Design review of a minibinder against Cryptosporidium prefoldin subunit 4

The target is prefoldin subunit 4 from Cryptosporidium.

Target sequence: MVDPSNTSDINMNYEDQKQINRFSSLLSRKVELKCELEKFKENLQTHCDALDEIALCMDPEGILIRFGESYYHVPEEEATERIEELKSQVESKIEEISGELSGIQQEMDKLKVDLYLKFGSNINLDE

Starting binder sequence: SEEKEELIYILIILASIYASFDSKSNKESRERLEKLMIKILKQLGFSPEFKREFIKEVRAIKQ

Here is the predicted structure of the unmutated complex.
């Protein structure tokens, strides 16, 4: 990110160093959130696939769940409603993460412009 | 933990649907459900051995 061999030749004050540290912190957070976002997108697809399977189920008696020696009936409508609720929660989390990523990128882009204007080729803020 | 609980709930539902199809002998539907259950087990982080055993148990459920 910042080339250590290059920084000894640059007149950087404390505020410049804070901006570089902020960029590095944002980049680390961005990587973490992108990984998390991919996991939630995978979970969303799983919820969609489960709903498709329930819709293909045509048993009017509902879904019979076995626990050891006991059985329960879960109506198709109840299973669908529960999974749609869970899907909505995953969708909300995806939206939250995507919003945070957008804010992070905007701040990183601003820092890039400001720091490249000050230091030019003496720093590397490539992602 | 909450994401894992949600996936387990879905897994139980799919296993139950799979068992209901045994009375109808629908091979295509059974194969599709097995693939989805295996995908969920992978997302939950279970070993390949556990995934094989889980499917074996689900296949053994009587109609």
């Amino acid at each position: 990110m910042v080339d250590p061999s290059n920084t000894s030749d640059i007149n950087m004050n404390y505020e410049d160093q804070k901006q570089i540290n902020r960029f590095s912190s944002l980049l680390s957070r961005k990587v973490e959130l992108k990984c998390e976002l991919e996991k939630f997108k995978e979970n969303l697809q799983t919820h969609c696939d489960a709903l498709d399977e329930i819709a293909l189920c045509m048993d009017p008696e509902g879904i019979l769940i076995r626990f050891g020696e006991s059985y329960y009936h879960v109506p198709e409508e109840e299973a669908t409603e529960r999974i749609e609720e869970l899907k909505s929660q995953v969708e909300s989390k995806i939206e939250e993460i995507s919003g945070e990523l957008s804010g992070i990128q905007q701040e990183m882009d601003k820092l890039k412009v400001d720091l490249y204007l000050k230091f030019g080729s003496n720093i590397n803020l490539d992602e | 933990s909450e994401e894992k609980e949600e996936l387990i709930y879905i897994l139980i539902i799919l296993a139950s649907i799979y068992a209901s199809f045994d009375s109808k002998s629908n091979k295509e539907s059974r194969e599709r459900l097995e693939k989805l259950m295996i995908k969920i087990l992978k997302q939950l982080g279970f070993s390949p051995e556990f995934k094989r055993e889980f499917i074996k148990e689900v296949r053994a459920i009587k109609q």

All structures and binding effects described here are predicted by computation, and none has been measured.

The first mutant carries I17K in the binder's first helix, where I17 rests against the target's I54 and I63. It ranks about level with the parent sequence and is not kept. The lysine touches target C57, hydrogen bonds to the backbone of I54 and C57, and forms a salt bridge with E76, while binder Q43 gains a hydrogen bond to the target's E42 backbone. The new polar contacts probably just offset the lost hydrophobic ones.

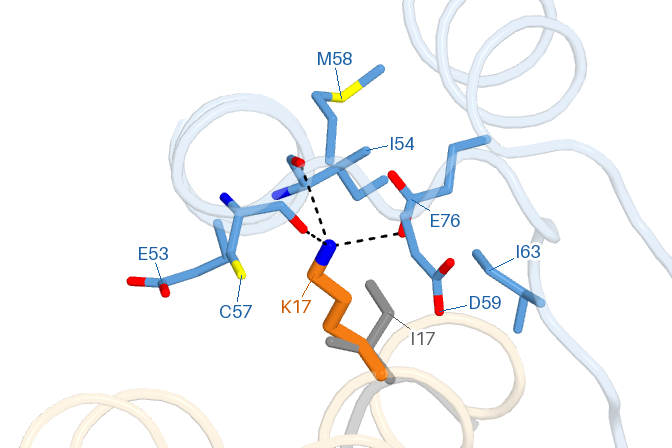
I17K near target I54, C57, I63 and E76, with the old side chain in gray, the new one in orange and target residues in blue. The close-ups each come from a single predicted structure, whose polar contacts are dashed; the text goes by what most predictions agree on, which may be fewer bonds.

L14W replaces a first-helix leucine that lies against target A50 and E53. This mutant ranks lower. It cannot be placed reliably on the target, so its contacts are unknown, but a bulky indole may not fit where leucine sits close to the target helix.

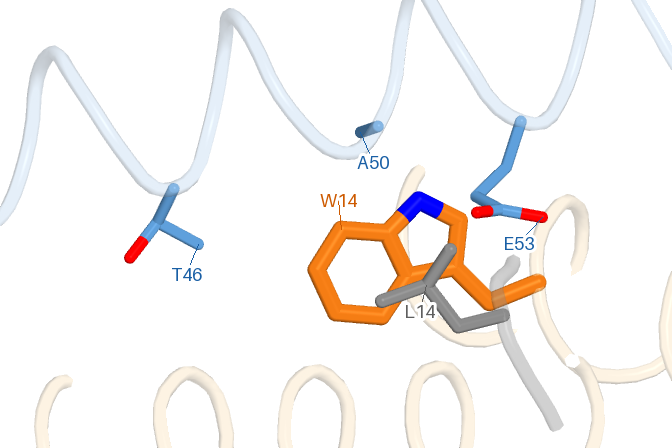
L14W beside target T46, A50 and E53.

The next mutant pairs L14N with S16F, changing the same leucine and a serine that hydrogen bonds to the backbone of target L64. It ranks below the parent sequence, with no dependable binding arrangement. Asparagine gives up hydrophobic surface, and phenylalanine puts a large ring in place of a hydroxyl. Either could be responsible.

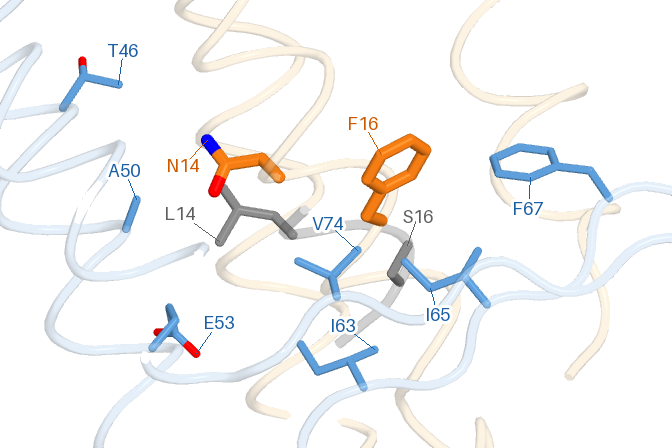
L14N and S16F with target A50, E53, I63 and I65.

S16V changes that serine again, together with Q43S in the binder's second helix, where Q43 touches target E42 and hydrogen bonds to T46. The result is a lower rank and an uncertain placement. Valine has no side-chain hydrogen bond to offer, and serine may be too short to reach T46, but the two effects cannot be separated.

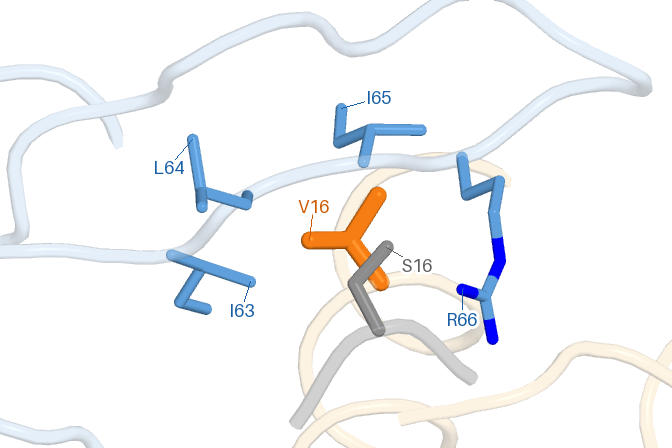
S16V next to target I63, L64, I65 and R66.

E6V, I10Q and L36K come together. In the parent sequence, E6 touches target L86, I10 touches H47, and L36, on the second helix, touches D49. The combination ranks lower, and the model does not settle on a complex. Making two hydrophobic interface residues polar is a plausible cause, though no single mutation can be blamed.

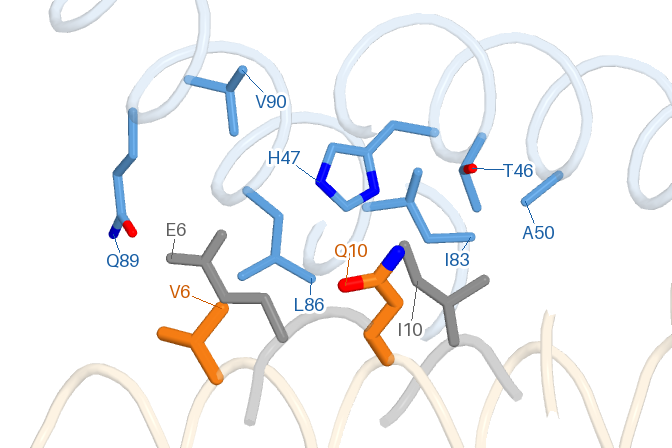
E6V and I10Q among target H47, I83 and L86.

R32E reverses the charge of a second-helix arginine that lies along target E53 and forms a salt bridge with it. The mutant ranks lower. Its position on the target is unclear, but the likely reason is simple: an attractive pair of charges becomes two carboxylates that repel.

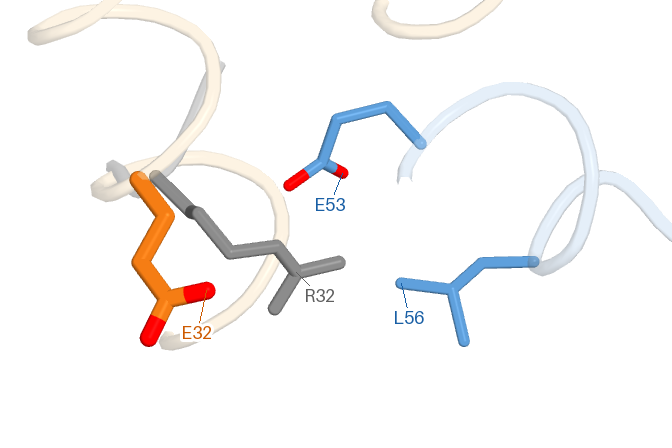
R32E with target E53 and L56.

Y9F, I10A and I40V each trim a binder side chain: Y9 lies against target R82, I10 against H47, and I40 against T46. Together they rank lower than the parent sequence and yield no trustworthy structure of the complex. Removing atoms from both helices at once may leave the interface too loosely filled.

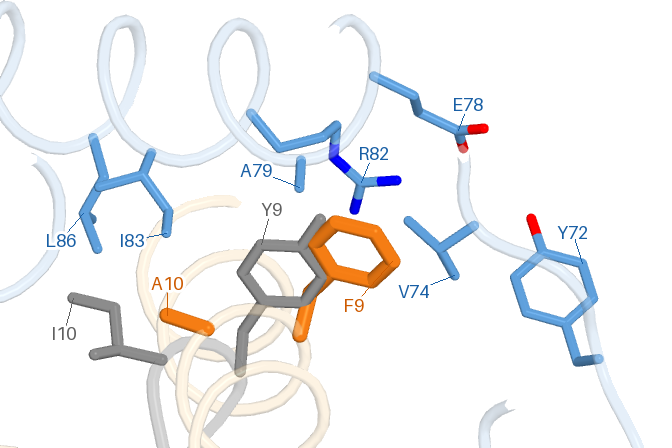
Y9F and I10A with target E78, R82, I83 and L86.

E6A shortens the first-helix glutamate that touches target L86. It ranks far higher and becomes the parent sequence. Alanine keeps the L86 contact, and binder Y9 now also reaches target I83. A small nonpolar group probably suits this leucine better than a carboxylate that is costly to shield from water, and alanine also favors a helix. The earlier valine here came with two other mutations, so it says little about how much bulk fits.

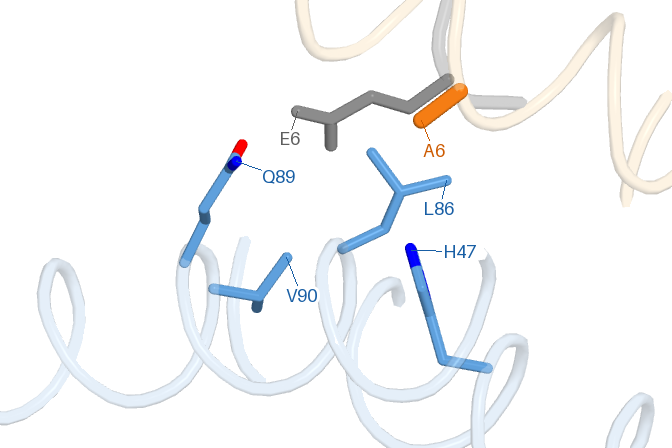
E6A near target H47, L86, Q89 and V90.

On this background, I13F is combined with Q43T. Binder I13 sits among target I54, I63 and I65, while Q43 touches E42 and hydrogen bonds to its backbone and to T46. The mutant ranks far lower, and no reliable complex emerges. A rigid ring may crowd the cluster of isoleucines, and threonine may lack glutamine's reach. Both mutants that shorten Q43 rank lower, but neither tests that change alone.

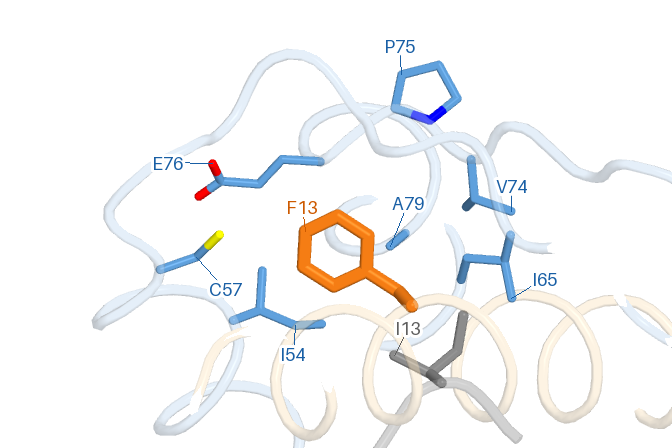
I13F among target I54, I65, V74 and A79.

I17R returns to the isoleucine that now touches target I54, C57 and I63. It ranks lower. Arginine keeps C57 and hydrogen bonds to the E53 backbone, and binder I13 picks up target A79, but position 17 loses I54 and I63. Unlike lysine on the earlier parent sequence, arginine makes no salt bridge with E76, so it may recover less of what the isoleucine provides.

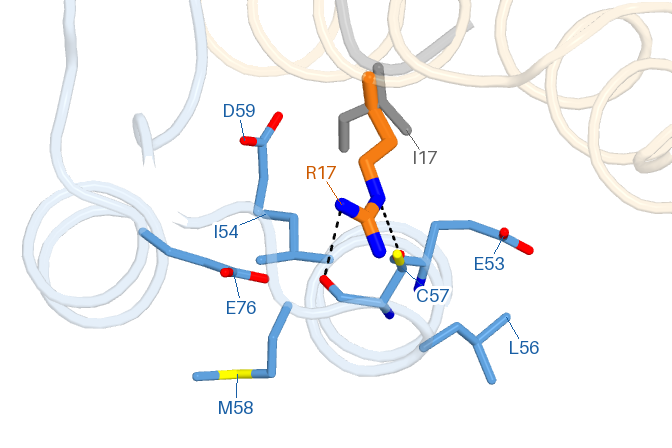
I17R with target E53, I54, C57 and E76.

The next mutant contains L14Y, R32K and L36M. In the parent sequence, L14 touches target A50 and E53, R32 lies along E53 and pairs with its charge, and L36 touches D49. This set ranks far lower. The binder shifts, with Y14 touching A50 and hydrogen bonding to the backbone of T46 and A50. K32 retains only the salt bridge, and M36 just grazes E53.

Elsewhere, binder I8 gains target F67, and Y9 gains V74 and a hydrogen bond to E78. However, Y9 loses I83, and I13 loses I63 and I65. The new contacts apparently do not make up for that hydrophobic packing. The tyrosine may drive the shift, which would agree with L14W, but it is not isolated here.

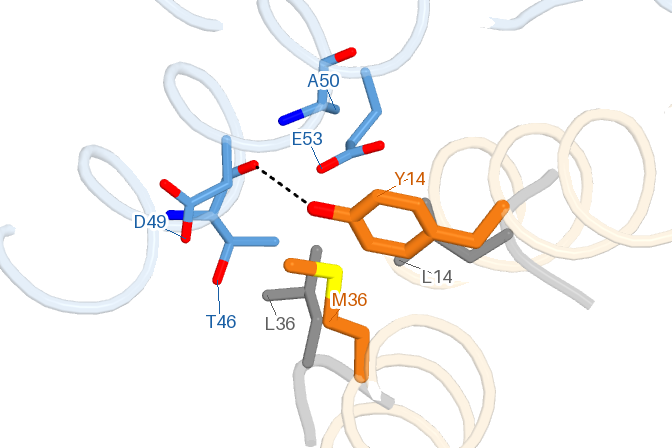
L14Y and L36M against target T46, D49, A50 and E53.

L36M appears again with I40Y, changing the second-helix residues that touch target D49 and T46, respectively. The rank is essentially unchanged, so the parent sequence stays. M36 spans D49, A50 and E53, while Y40 touches T46, H47 and A50 and hydrogen bonds to H47. The binder moves: its I13, I17 and F21 gain target A79, M58 and C57, while its E3, Y9 and I10 lose target F40, I83 and H47. The larger side chains seem to trade contacts in one area for contacts in another.

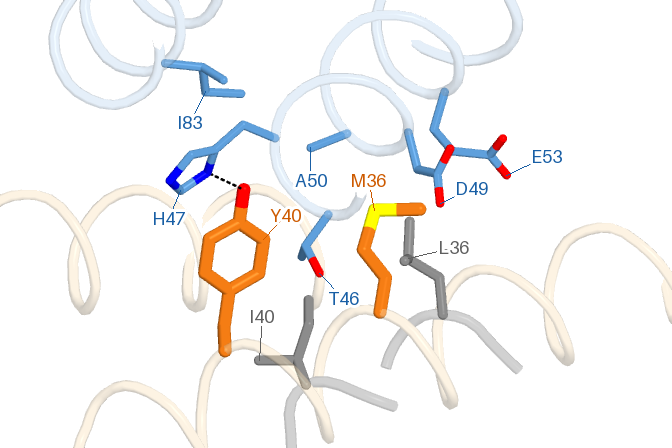
L36M and I40Y along target T46, H47, D49, A50 and E53.

I10V, A19I and K39R are made together. Binder I10 touches target H47 and I83, A19 has no lasting contact, and K39, on the second helix, forms a salt bridge with D49. The mutant ranks higher, and all three mutations enter the parent sequence. R39 keeps the salt bridge and adds a hydrogen bond to target T46, and binder Q43 gains one to target N43. V10 retains only I83, I19 makes no regular contact, and binder L14 loses E53. Arginine's ability to engage both D49 and T46 is an appealing explanation, but the credit belongs to the set.

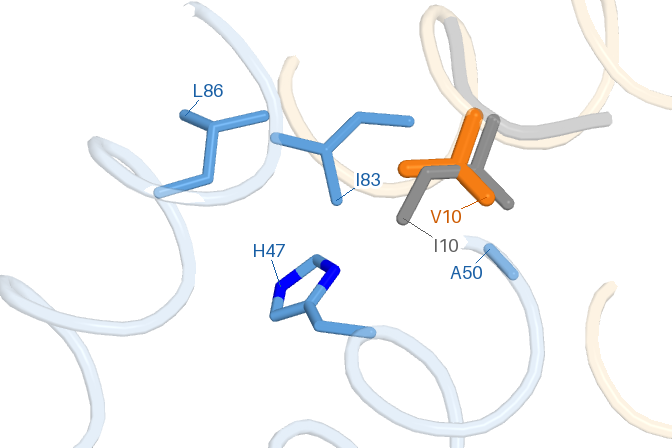
I10V with target H47, A50, I83 and L86.

R32Y puts an aromatic ring in place of the arginine paired with target E53. The mutant ranks far below the parent sequence and has no well-defined placement. Tyrosine cannot form the salt bridge, so this result and R32E both suggest that the positive charge matters. Lysine preserves the bridge, but appears only in a triple mutant that ranks far lower, so it is unproven as a substitute.

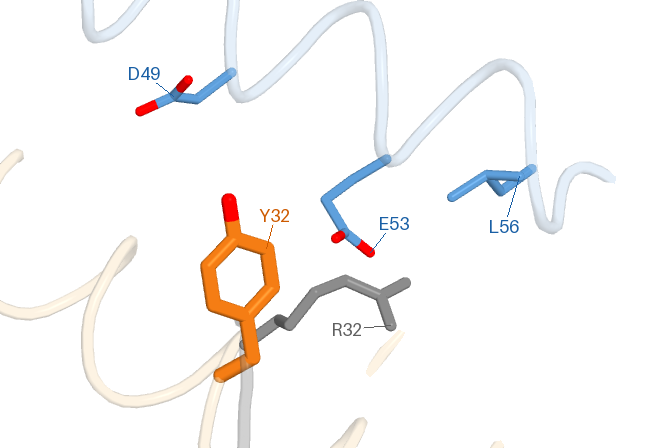
R32Y beside target D49, E53 and L56.

R39H and Q43Y alter neighboring turns of the second helix. R39 bonds with target T46 and D49, and Q43 hydrogen bonds to N43, T46 and the E42 backbone. This pair ranks far lower, leaving the bound arrangement in doubt. Histidine is shorter than arginine and mostly neutral, and tyrosine is bulkier and stiffer than glutamine, so together they probably disrupt the polar network around T46.

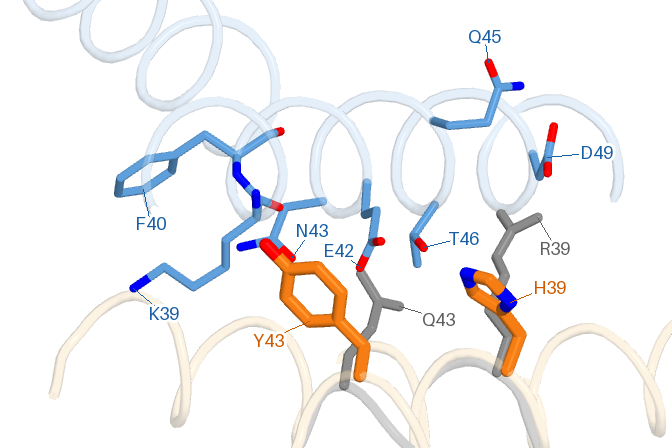
R39H and Q43Y, laid onto the parent sequence's pose, with target E42, N43, T46 and D49.

S16G is paired with F21L. Binder S16 hydrogen bonds to the target's L64 backbone and touches I65, while F21, in the loop after the first helix, has no consistent contact. The mutant ranks higher and takes over as the parent sequence. G16 only brushes target I63, L21 rests against C57, and binder I17 gains M58. The serine's hydrogen bond is evidently dispensable in this setting. Smaller side chains may let this end of the helix nestle closer, which would fit the lower ranks of the mutants containing S16F and S16V, though none of these mutations is tested alone.

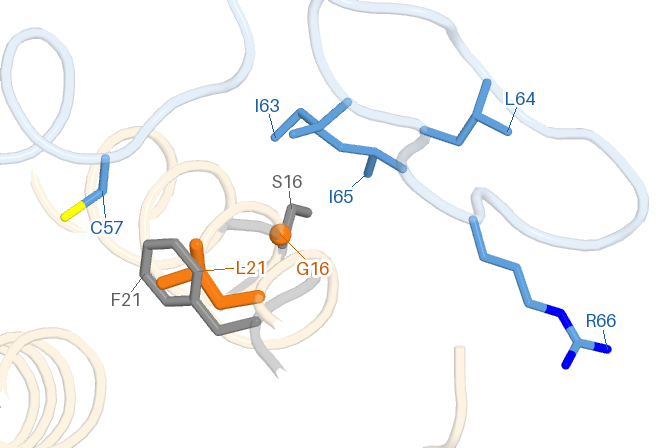
S16G and F21L near target C57, I63, L64 and I65.

Y9F, now by itself, removes the hydroxyl from a tyrosine that touches target R82, I83 and L86. It ranks lower and is dropped. F9 keeps R82 and I83 but loses L86. Binder I13 and L14 regain target I63 and E53, while I17 loses M58. The tyrosine shows no hydrogen bond in the parent sequence, so the contacts explain this only partly; the hydroxyl may help seat the ring.

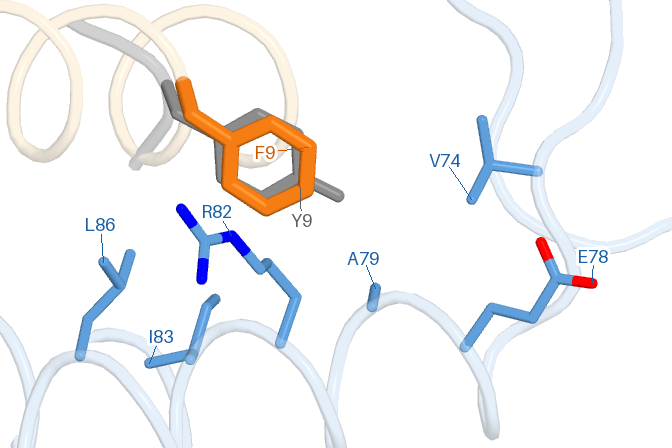
Y9F with target E78, R82, I83 and L86.

The best design overall carries E6A, I10V, S16G, A19I, F21L and K39R. It ranks far higher than the starting binder, and its interface is predicted with confidence.

Final binder sequence: SEEKEALIYVLIILAGIYISLDSKSNKESRERLEKLMIRILKQLGFSPEFKREFIKEVRAIKQ

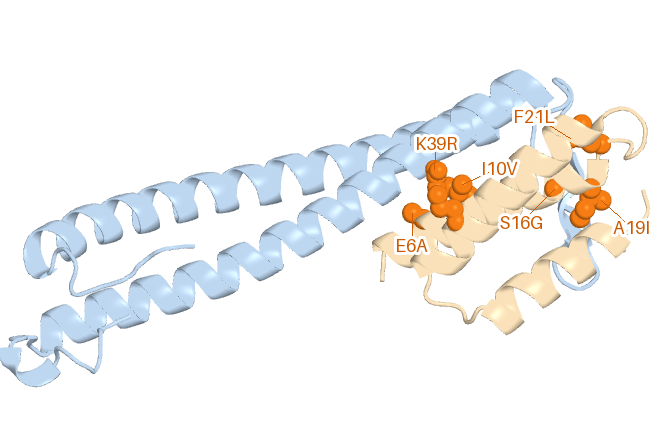
The whole final complex, with the target in pale blue, the binder in pale orange and side chains that differ from the start as orange spheres.

The predictions favor a largely hydrophobic first helix on this target. Binder position 6 does best with a small nonpolar residue against target L86, the clearest gain from a single mutation. Tyrosine is preferred to phenylalanine at 9, against R82, I83 and L86, with V10 alongside on I83. Medium aliphatic side chains fill out the surface: binder I12 on target I65, I13 on I54, V74 and A79, L14 on A50, and I17 on I54, C57, M58 and I63. Glycine at 16 and leucine at 21 are favored as a pair.

On the second helix, the predictions favor long polar side chains: R32 for target E53, R39 for D49 and T46, and Q43 for T46 and the E42 backbone. Binder L33, L36 and I40 supply packing between them. They argue against an acidic or aromatic residue at 32, tryptophan at 14 and arginine at 17. On the weaker evidence of combined mutations, they also discourage aromatic rings at 13 and 16, and replacing Q43. Extra contacts bring no predicted gain here when they shift the binder and cost it existing packing.